A nanobody against cyanobacterial MiaB

The starting design is a 123-residue nanobody modelled against the tRNA-modifying enzyme MiaB from Cyanophyceae, possibly just one domain of it. All structures and effects here are computed predictions, not measurements, and real binding may differ.

Target sequence: MKAAERSPRYFGRFEEVLVEGENPRDPSQVMGRTRGNRLTFFTGNLAELKGKVVKVKVTEVRPFSLTGEAVELCVSR

Starting nanobody: QVQLQESGGGLVQAGGSLRLSCAASERTDSIIAVGWFRQAPGREREFLAQIILYDGSTYYAESVKDRTTISRDNAKNTVYLEMNNLNADDTGIYFCAADVYDPREPGGFVDYWGQGTQVTVSS

Backbone model:
Amino acid sequence: MKAAERSPRYFGRFEEVLVEGENPRDPSQVMGRTRGNRLTFFTGNLAELKGKVVKVKVTEVRPFSLTGEAVELCVSR
Amino acid sequence: QVQLQESGGGLVQAGGSLRLSCAASERTDSIIAVGWFRQAPGREREFLAQIILYDGSTYYAESVKDRTTISRDNAKNTVYLEMNNLNADDTGIYFCAADVYDPREPGGFVDYWGQGTQVTVSS
Repeated sequence: MKAAERSPRYFGRFEEVLVEGENPRDPSQVMGRTRGNRLTFFTGNLAELKGKVVKVKVTEVRPFSLTGEAVELCVSR
Repeated sequence: QVQLQESGGGLVQAGGSLRLSCAASERTDSIIAVGWFRQAPGREREFLAQIILYDGSTYYAESVKDRTTISRDNAKNTVYLEMNNLNADDTGIYFCAADVYDPREPGGFVDYWGQGTQVTVSS
């Protein structure tokens, strides 16, 4: 993390999401799980992202799942 | 609108088992995941298990995974929770919930919750 990226005021809730599949009703959405095992949906291409860890800014929190926006691809973790 | 109805709760002896059912009012491919939570008096709601309906994959809370199974019967639009070797700490209200795709909602999803079913474990 670069020093500018460590400013707490500018980070929303960010989660690392291992992409496992796509929303079958909307294939433009991929889905995966955070390290806390929360089901998370965000716009993306499954063929590019399956098996990858993506940093996701959370935009909607539900008791069961999350929705977010991809901000960067994380190196294999 | 999806309505969820739990059944199978009640009084159970310690060391016994429960099998709860969560029936959905209609079959729809928009139900992406179904899971179970519970809440003991004075405690926060606790995740137990979840099943992803399109591929059948399952996930369990670590605290209960050794004695818990979530499963589905697509023909009946029903998801089941089985838990064995019950003890007093398992007493509480058990809820099923569904994560439903709806592009009209903020975030693209809406949660539906059952009313809950009481499970009471006696010694």

Numbering is sequential along each chain rather than by an antibody scheme. The nanobody lies across target strands and loops. Its framework residues Phe37, Phe47 and Trp113 rest against target Pro63 and Phe64, while CDR1 meets target Pro24, Arg25 and Phe41. CDR2 covers target Met31, Arg33 and Leu39, and CDR3 spans the target's Asn23–Asp26 and Arg62–Ser65 loops. Each step changes the nanobody and is compared with the template, the best design so far.

If F109Y is introduced, the predicted verdict for binding is improvement. Phe109, in CDR3, lies against target Phe41 and Arg62. Tyrosine keeps that packing and adds a hydrogen bond to target Asn23, which probably outweighs the contact lost between binder Asp111 and target Arg62. This variant becomes the template.

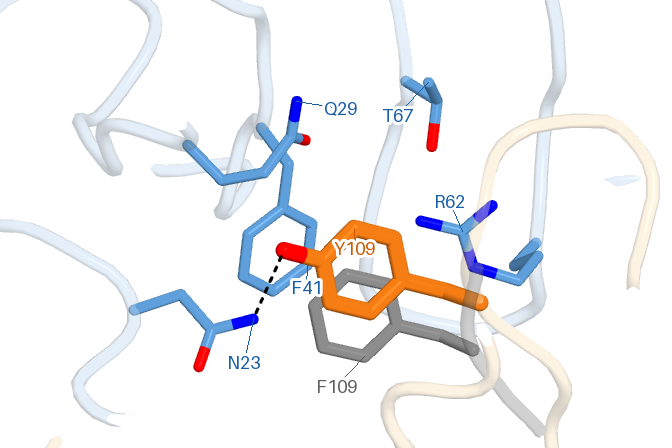
F109Y beside target Asn23, Phe41 and Arg62, with the old side chain gray, the new one orange and target residues blue. In every panel, a dashed line is a polar contact in that particular model; some don't hold up in repeat predictions, and the text doesn't count them.

Computed for I32D: weaker binding, with no reliable pose. Ile32, in CDR1, rests on target Phe41. A carboxylate is costly to bury and is likely a poor substitute for a hydrocarbon against that ring.

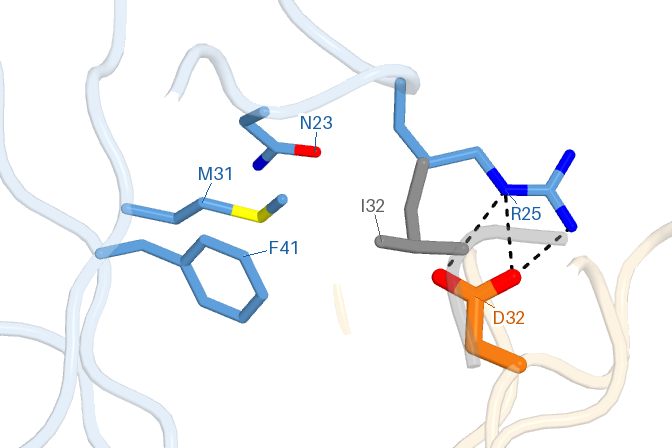
I32D with target Met31 and Phe41.

In the model, A97V, D99S and Y109T together appear to compromise binding severely. In CDR3, Ala97 touches target Phe64, Asp99 salt-bridges to target Arg62 and hydrogen-bonds to Ser65, and Tyr109 covers target Phe41. The variant finds no settled position. Losing the charge and the ring could both matter, but their effects cannot be separated.

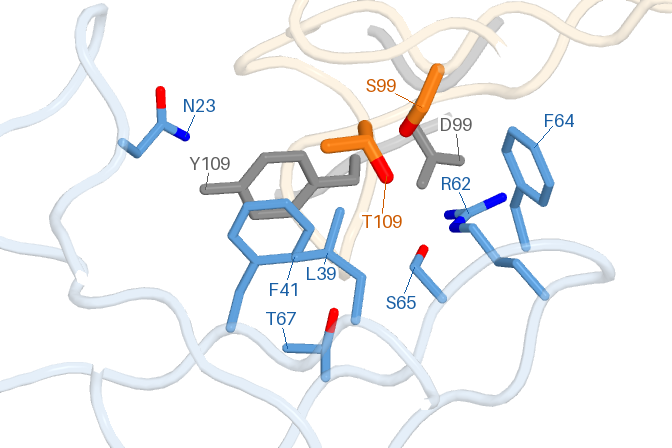
Y109T and D99S with target Phe41, Arg62 and Ser65.

With Y54S, D99L and G107S, the predicted verdict is little change. Ser54, in CDR2, still touches target Pro24. Leu99 gives up the bonds to target Arg62 and Ser65 and lies against Phe41 and Phe64. Ser107, replacing a CDR3 glycine that hardly reaches the target, hydrogen-bonds to its Glu60 and Arg62. Gains and losses may cancel, and the template stays.

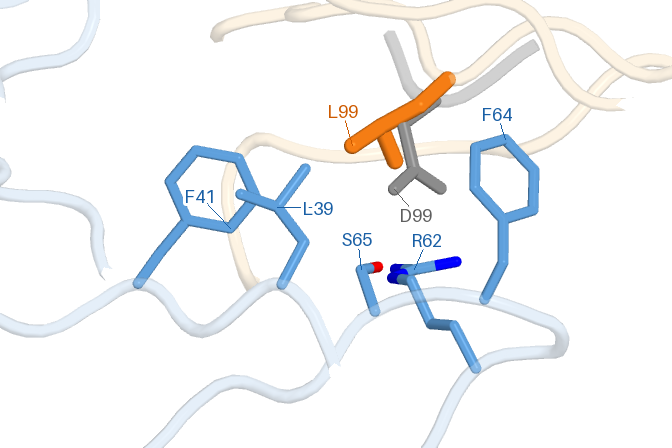
D99L with target Phe41, Arg62, Phe64 and Ser65.

Computed for A33H, G107N and Y109M: much weaker binding. Binder Ala33 only grazes target Leu39, as Gly107 does target Glu60 and Thr67. The model cannot place the variant with confidence. Larger residues may crowd those sites, and methionine lacks the hydroxyl that links Tyr109 to target Asn23.

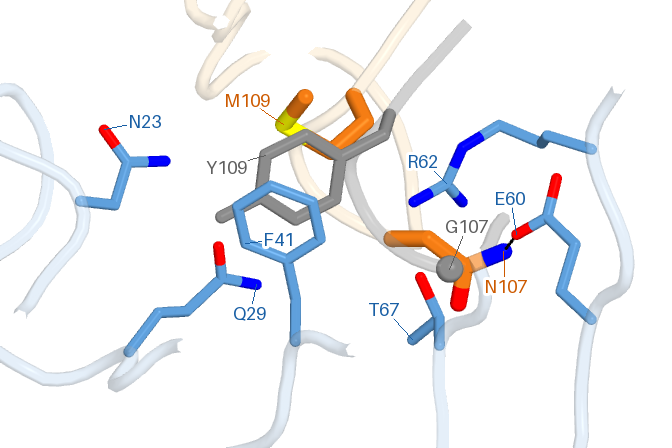
Y109M and G107N with target Asn23, Phe41 and Glu60.

The prediction for I32P, Y59P and Y109F is that they badly compromise binding, leaving no dependable pose. The set removes Ile32 from target Phe41, takes away the CDR2 tyrosine that hydrogen-bonds to target Glu20 and touches Arg33, and undoes the first step. Since the starting design docks with Phe109, the prolines are the likelier trouble, perhaps through backbone distortion.

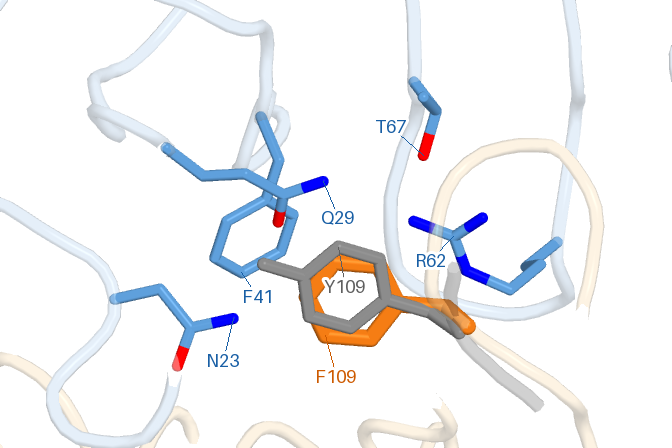
Y109F with target Asn23, Phe41 and Arg62.

If Y101H is introduced, the expected verdict is impaired binding. Tyr101, in CDR3, lies along target Asn23, Arg25 and Asp26 and hydrogen-bonds to Asp26. The shorter histidine keeps only the packing with Arg25 and Asp26, and binder Ser30 also loses its hydrogen bond to target Arg25. The hold on this loop seems to loosen.

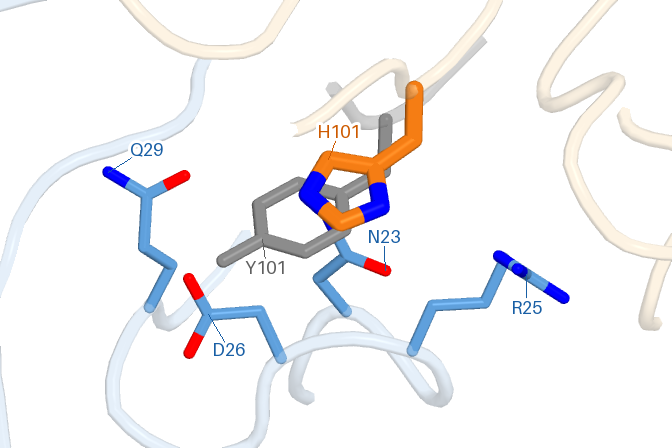
Y101H with target Asn23, Arg25 and Asp26.

Computed for D29E, I32W and G107N: a large drop in binding, with the placement uncertain. Glutamate preserves the charge of CDR1's Asp29 beside target Arg25. Tryptophan may be too bulky where Ile32 meets target Phe41, and asparagine may constrain the loop at Gly107, though neither is tested alone.

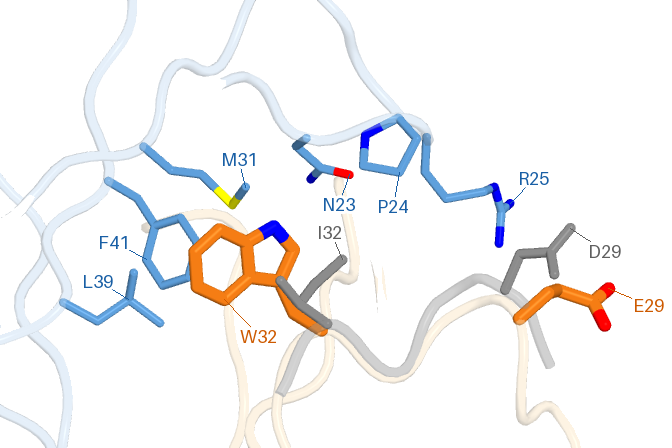
I32W and D29E laid onto the template's pose, with target Arg25 and Phe41.

As modelled, Y59M, G107I and D111R appear to compromise binding heavily, and no convincing pose emerges. Methionine cannot replace the hydrogen bond from Tyr59 to target Glu20, and isoleucine adds bulk near target Glu60. Arginine reverses the charge of CDR3's Asp111, which touches target Pro63, next to Arg62. Any of these could contribute.

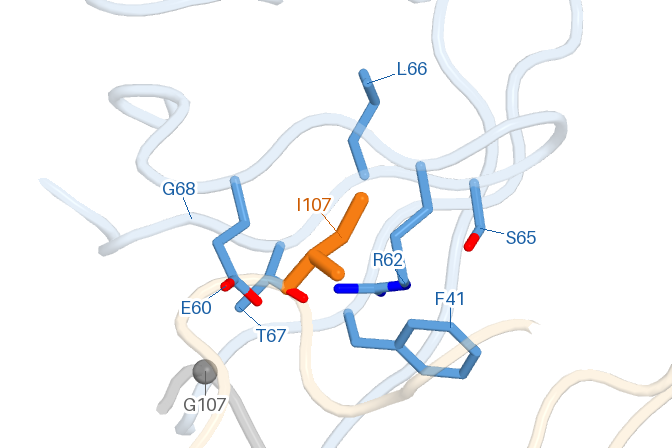
G107I laid onto the template's pose, with target Glu60, Arg62 and Thr67.

For Y101L, the predicted verdict is severe impairment. Leucine has neither the flat ring that lies along target Asn23, Arg25 and Asp26 nor the hydroxyl to bond with Asp26. It plausibly suits this polar loop poorly, although there is no trustworthy pose to confirm it.

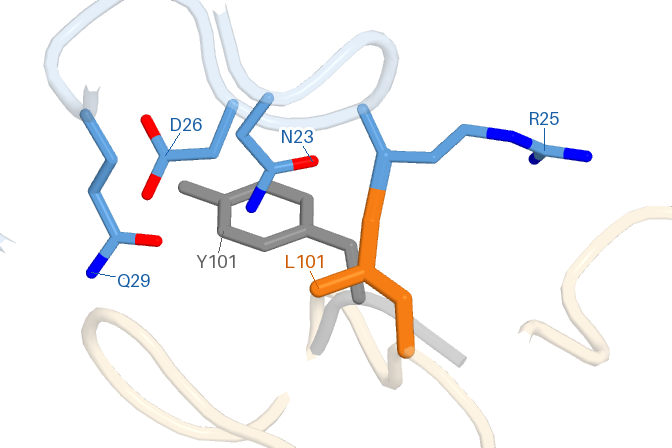
Y101L with target Asn23, Arg25 and Asp26.

Computed for I32R: far weaker binding, without a settled pose. A long, positive side chain replaces the compact one on target Phe41. Both charges have now fared worse at binder position 32, suggesting that the site prefers a nonpolar residue.

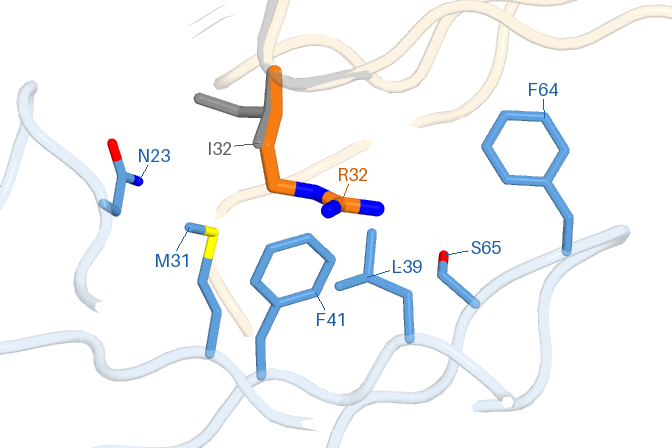
I32R laid onto the template's pose, with target Met31, Leu39 and Phe41.

In the prediction, S30Y, Y59E and A98V appear to boost binding greatly. Tyr30, in CDR1, lies against target Arg25, where serine made a hydrogen bond. Glu59 gives up the tyrosine's contacts with target Glu20 and Arg33 for a salt bridge to Arg6. Val98, in CDR3, just brushes target Phe64, as alanine did.

The nanobody also shifts, so that its Ala33 meets target Phe64, while its Asp55 salt-bridges and its Ser57 hydrogen-bonds to target Arg33. Better pairing with the target's arginines is a plausible explanation, but no single change can take the credit. All three pass into the new template.

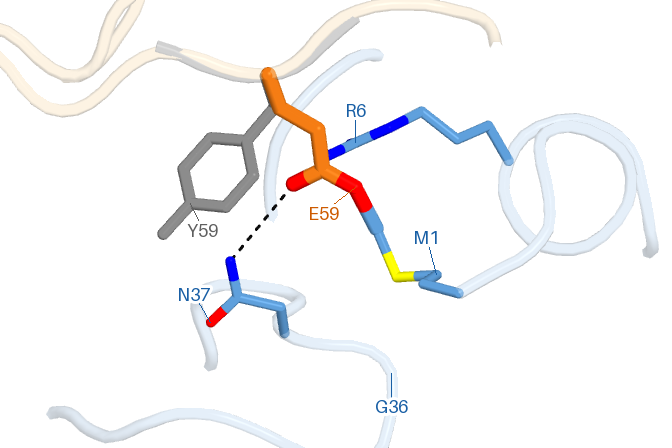
Y59E, with the old binder laid onto the new pose, near target Arg6 and Asn37.

If D29A, A97T and Y109R are introduced, the predicted verdict is severe impairment. Ala29 loses the salt bridge to target Arg25, while Thr97 keeps the packing on target Pro63 and Phe64. Arg109 still covers target Phe41 but drops the tyrosine's hydrogen bonds to Asn23 and Gln29 and brings positive charge close to Arg62. Its new bond to target Ser65, and salt bridges from binder Asp99 and Asp111 to target Arg62, apparently do not compensate.

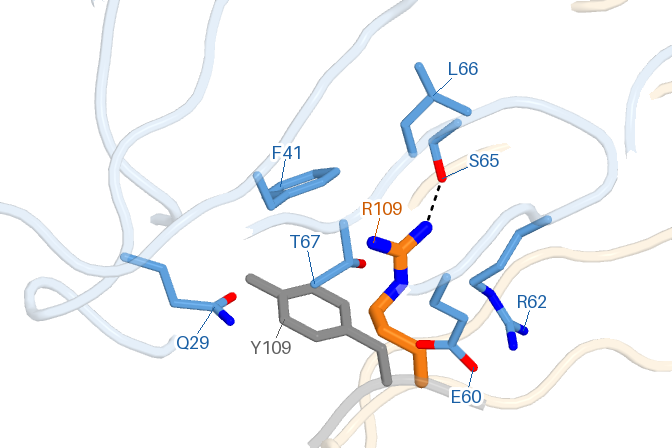
Y109R with target Gln29, Phe41, Arg62 and Ser65.

Computed for Y54L, Y101V and V110T: essentially unaltered binding. Leu54 keeps target Pro24 and Met31 and also reaches Phe41. Val101 leaves the target's Asn23–Asp26 loop for Phe41, while binder Pro103 takes up contact with target Arg25 and Asp26. Thr110, like the valine, scarcely meets target Arg62. The repacking may offset losses that include binder Asp29's salt bridge, so Tyr101 seems replaceable in some settings. The template is unchanged.

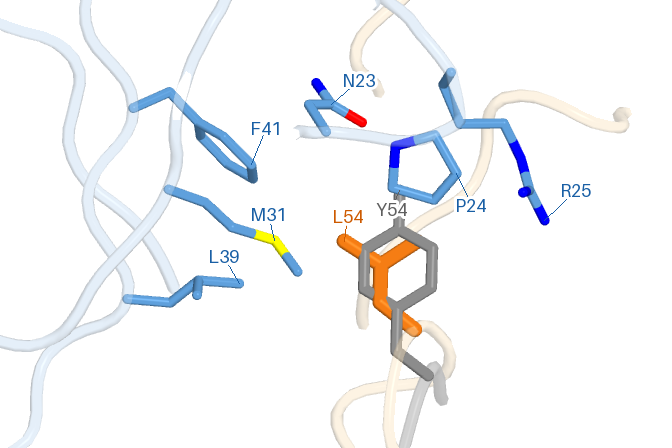
Y54L with target Pro24, Met31 and Phe41.

Per the model, D99S, Y101D and D111Q appear to weaken binding sharply, leaving the pose unresolved. The set strips both acidic residues from beside target Arg62 and puts a new one where Tyr101 bonded to target Asp26. Lost attraction and new repulsion are both possible causes.

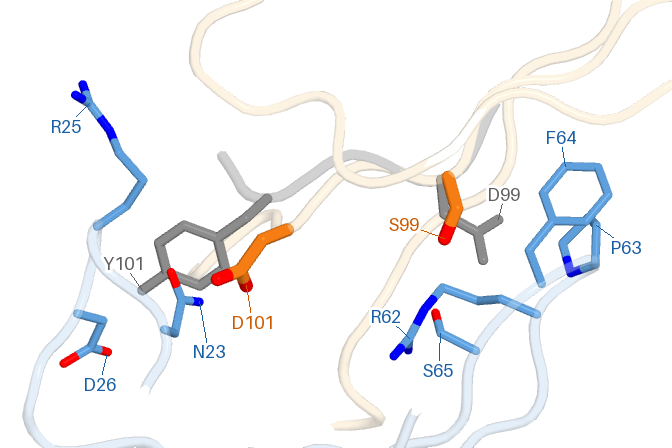
D99S and Y101D laid onto the template's pose, with target Asp26, Arg62 and Ser65.

With Y109L, the expected verdict for binding is impairment. Leucine still packs against target Phe41 and Arg62 but cannot hydrogen-bond to Asn23 or Gln29. The pose moves, and although binder Asp111 gains a salt bridge to target Arg62, Glu59 loses its own to target Arg6 and Tyr54 leaves target Pro24. As in the first step, the hydroxyl seems to matter.

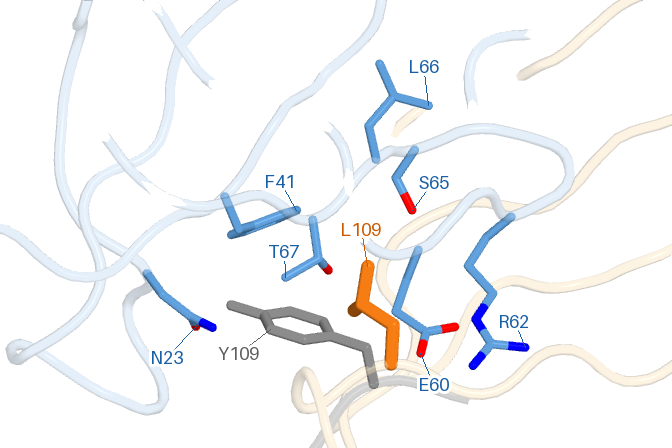
Y109L with target Asn23, Phe41 and Arg62.

Computed for D111R: much weaker binding, with no credible placement. Binder Asp111 sits against target Arg62 and Pro63, so arginine there probably brings like charges together, as well as extra bulk. This change could by itself account for the earlier loss alongside Y59M and G107I.

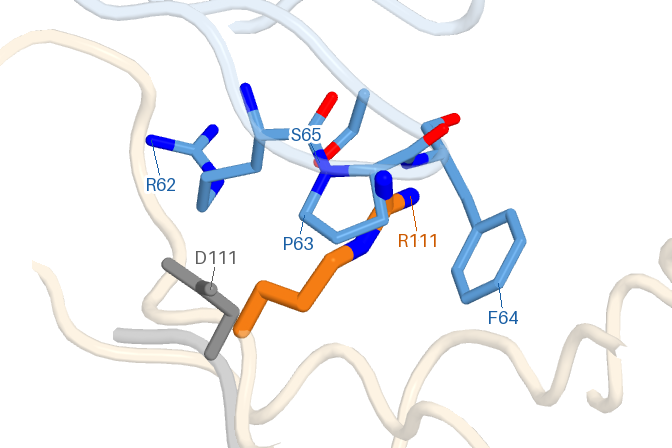
D111R laid onto the template's pose, with target Arg62 and Pro63.

As predicted by the model, D99L on its own appears to compromise binding severely. Leucine packs against target Phe41 and Phe64 but forfeits the aspartate's hydrogen bonds to Ser65 and to the backbone of Phe64 and Ser65. The nanobody shifts, its Ala33 leaves target Phe64, and its Glu59 replaces Asp55 as the partner of target Arg33. The earlier tolerance of Leu99 may have depended on the accompanying serines or on the older template.

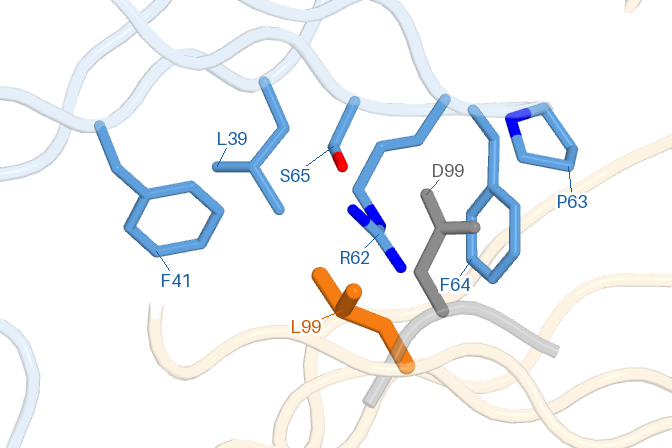
D99L with target Phe41, Phe64 and Ser65.

If V98P, V110P and D111M are introduced, the predicted verdict is major impairment, with no firm pose. The two valines have little contact with the target, so the prolines may act by distorting the base of CDR3. Methionine also removes the negative charge beside target Arg62.

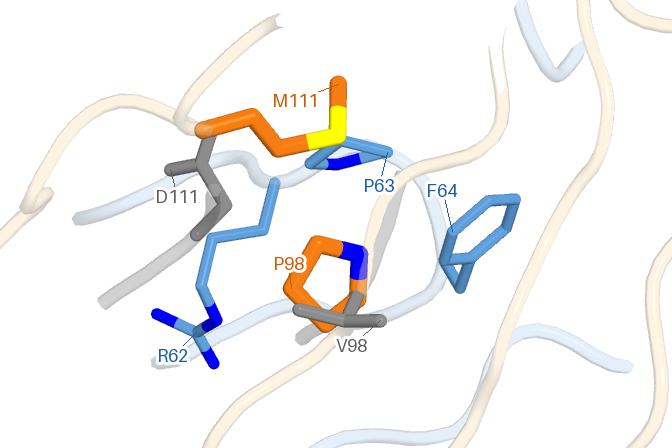
D111M and V98P laid onto the template's pose, with target Arg62, Pro63 and Phe64.

The best design overall carries F109Y, S30Y, Y59E and A98V. It is predicted to bind far better than the starting nanobody, with moderate confidence in the interface.

Final nanobody: QVQLQESGGGLVQAGGSLRLSCAASERTDYIIAVGWFRQAPGREREFLAQIILYDGSTEYAESVKDRTTISRDNAKNTVYLEMNNLNADDTGIYFCAVDVYDPREPGGYVDYWGQGTQVTVSS

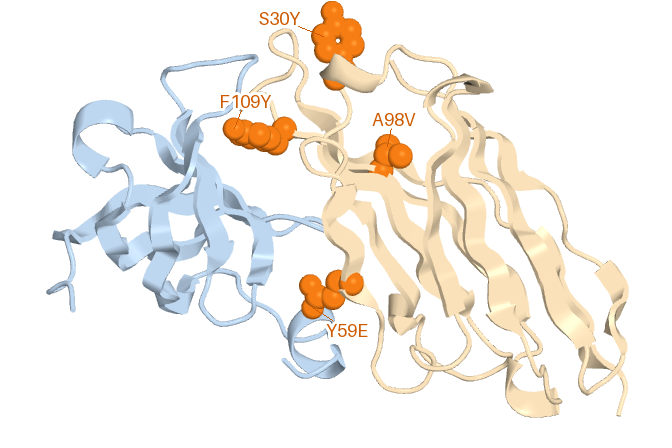
The final complex, with the target pale blue, the nanobody pale orange and side chains that differ from the start as orange spheres.

The predictions favor a binder that covers the target's nonpolar Phe41, Pro63 and Phe64 and offers acidic or hydrogen-bonding partners around them. Binder Phe37, Phe47 and Trp113 supply aromatic packing at the Pro63–Phe64 end, and a compact nonpolar Ile32 suits target Phe41. Tyrosine is favored at binder position 109, where it both packs and bonds to target Asn23 and Gln29, and at 101, along target Asn23–Asp26, unless other changes compensate. Aspartate is favored at binder position 99, to hold the target's Phe64–Ser65 backbone, and at 111, beside target Arg62.

Binder Asp29, Asp55 and Glu59 pair with target Arg25, Arg33 and Arg6 respectively, though the support for Glu59, Tyr30 and Val98 comes only as a set. Binder position 54 looks more permissive. The predictions argue against either charge at binder position 32 and against arginine near target Arg62. On weaker evidence from combined changes, they also disfavor prolines at the CDR positions tried and residues larger than serine at 107.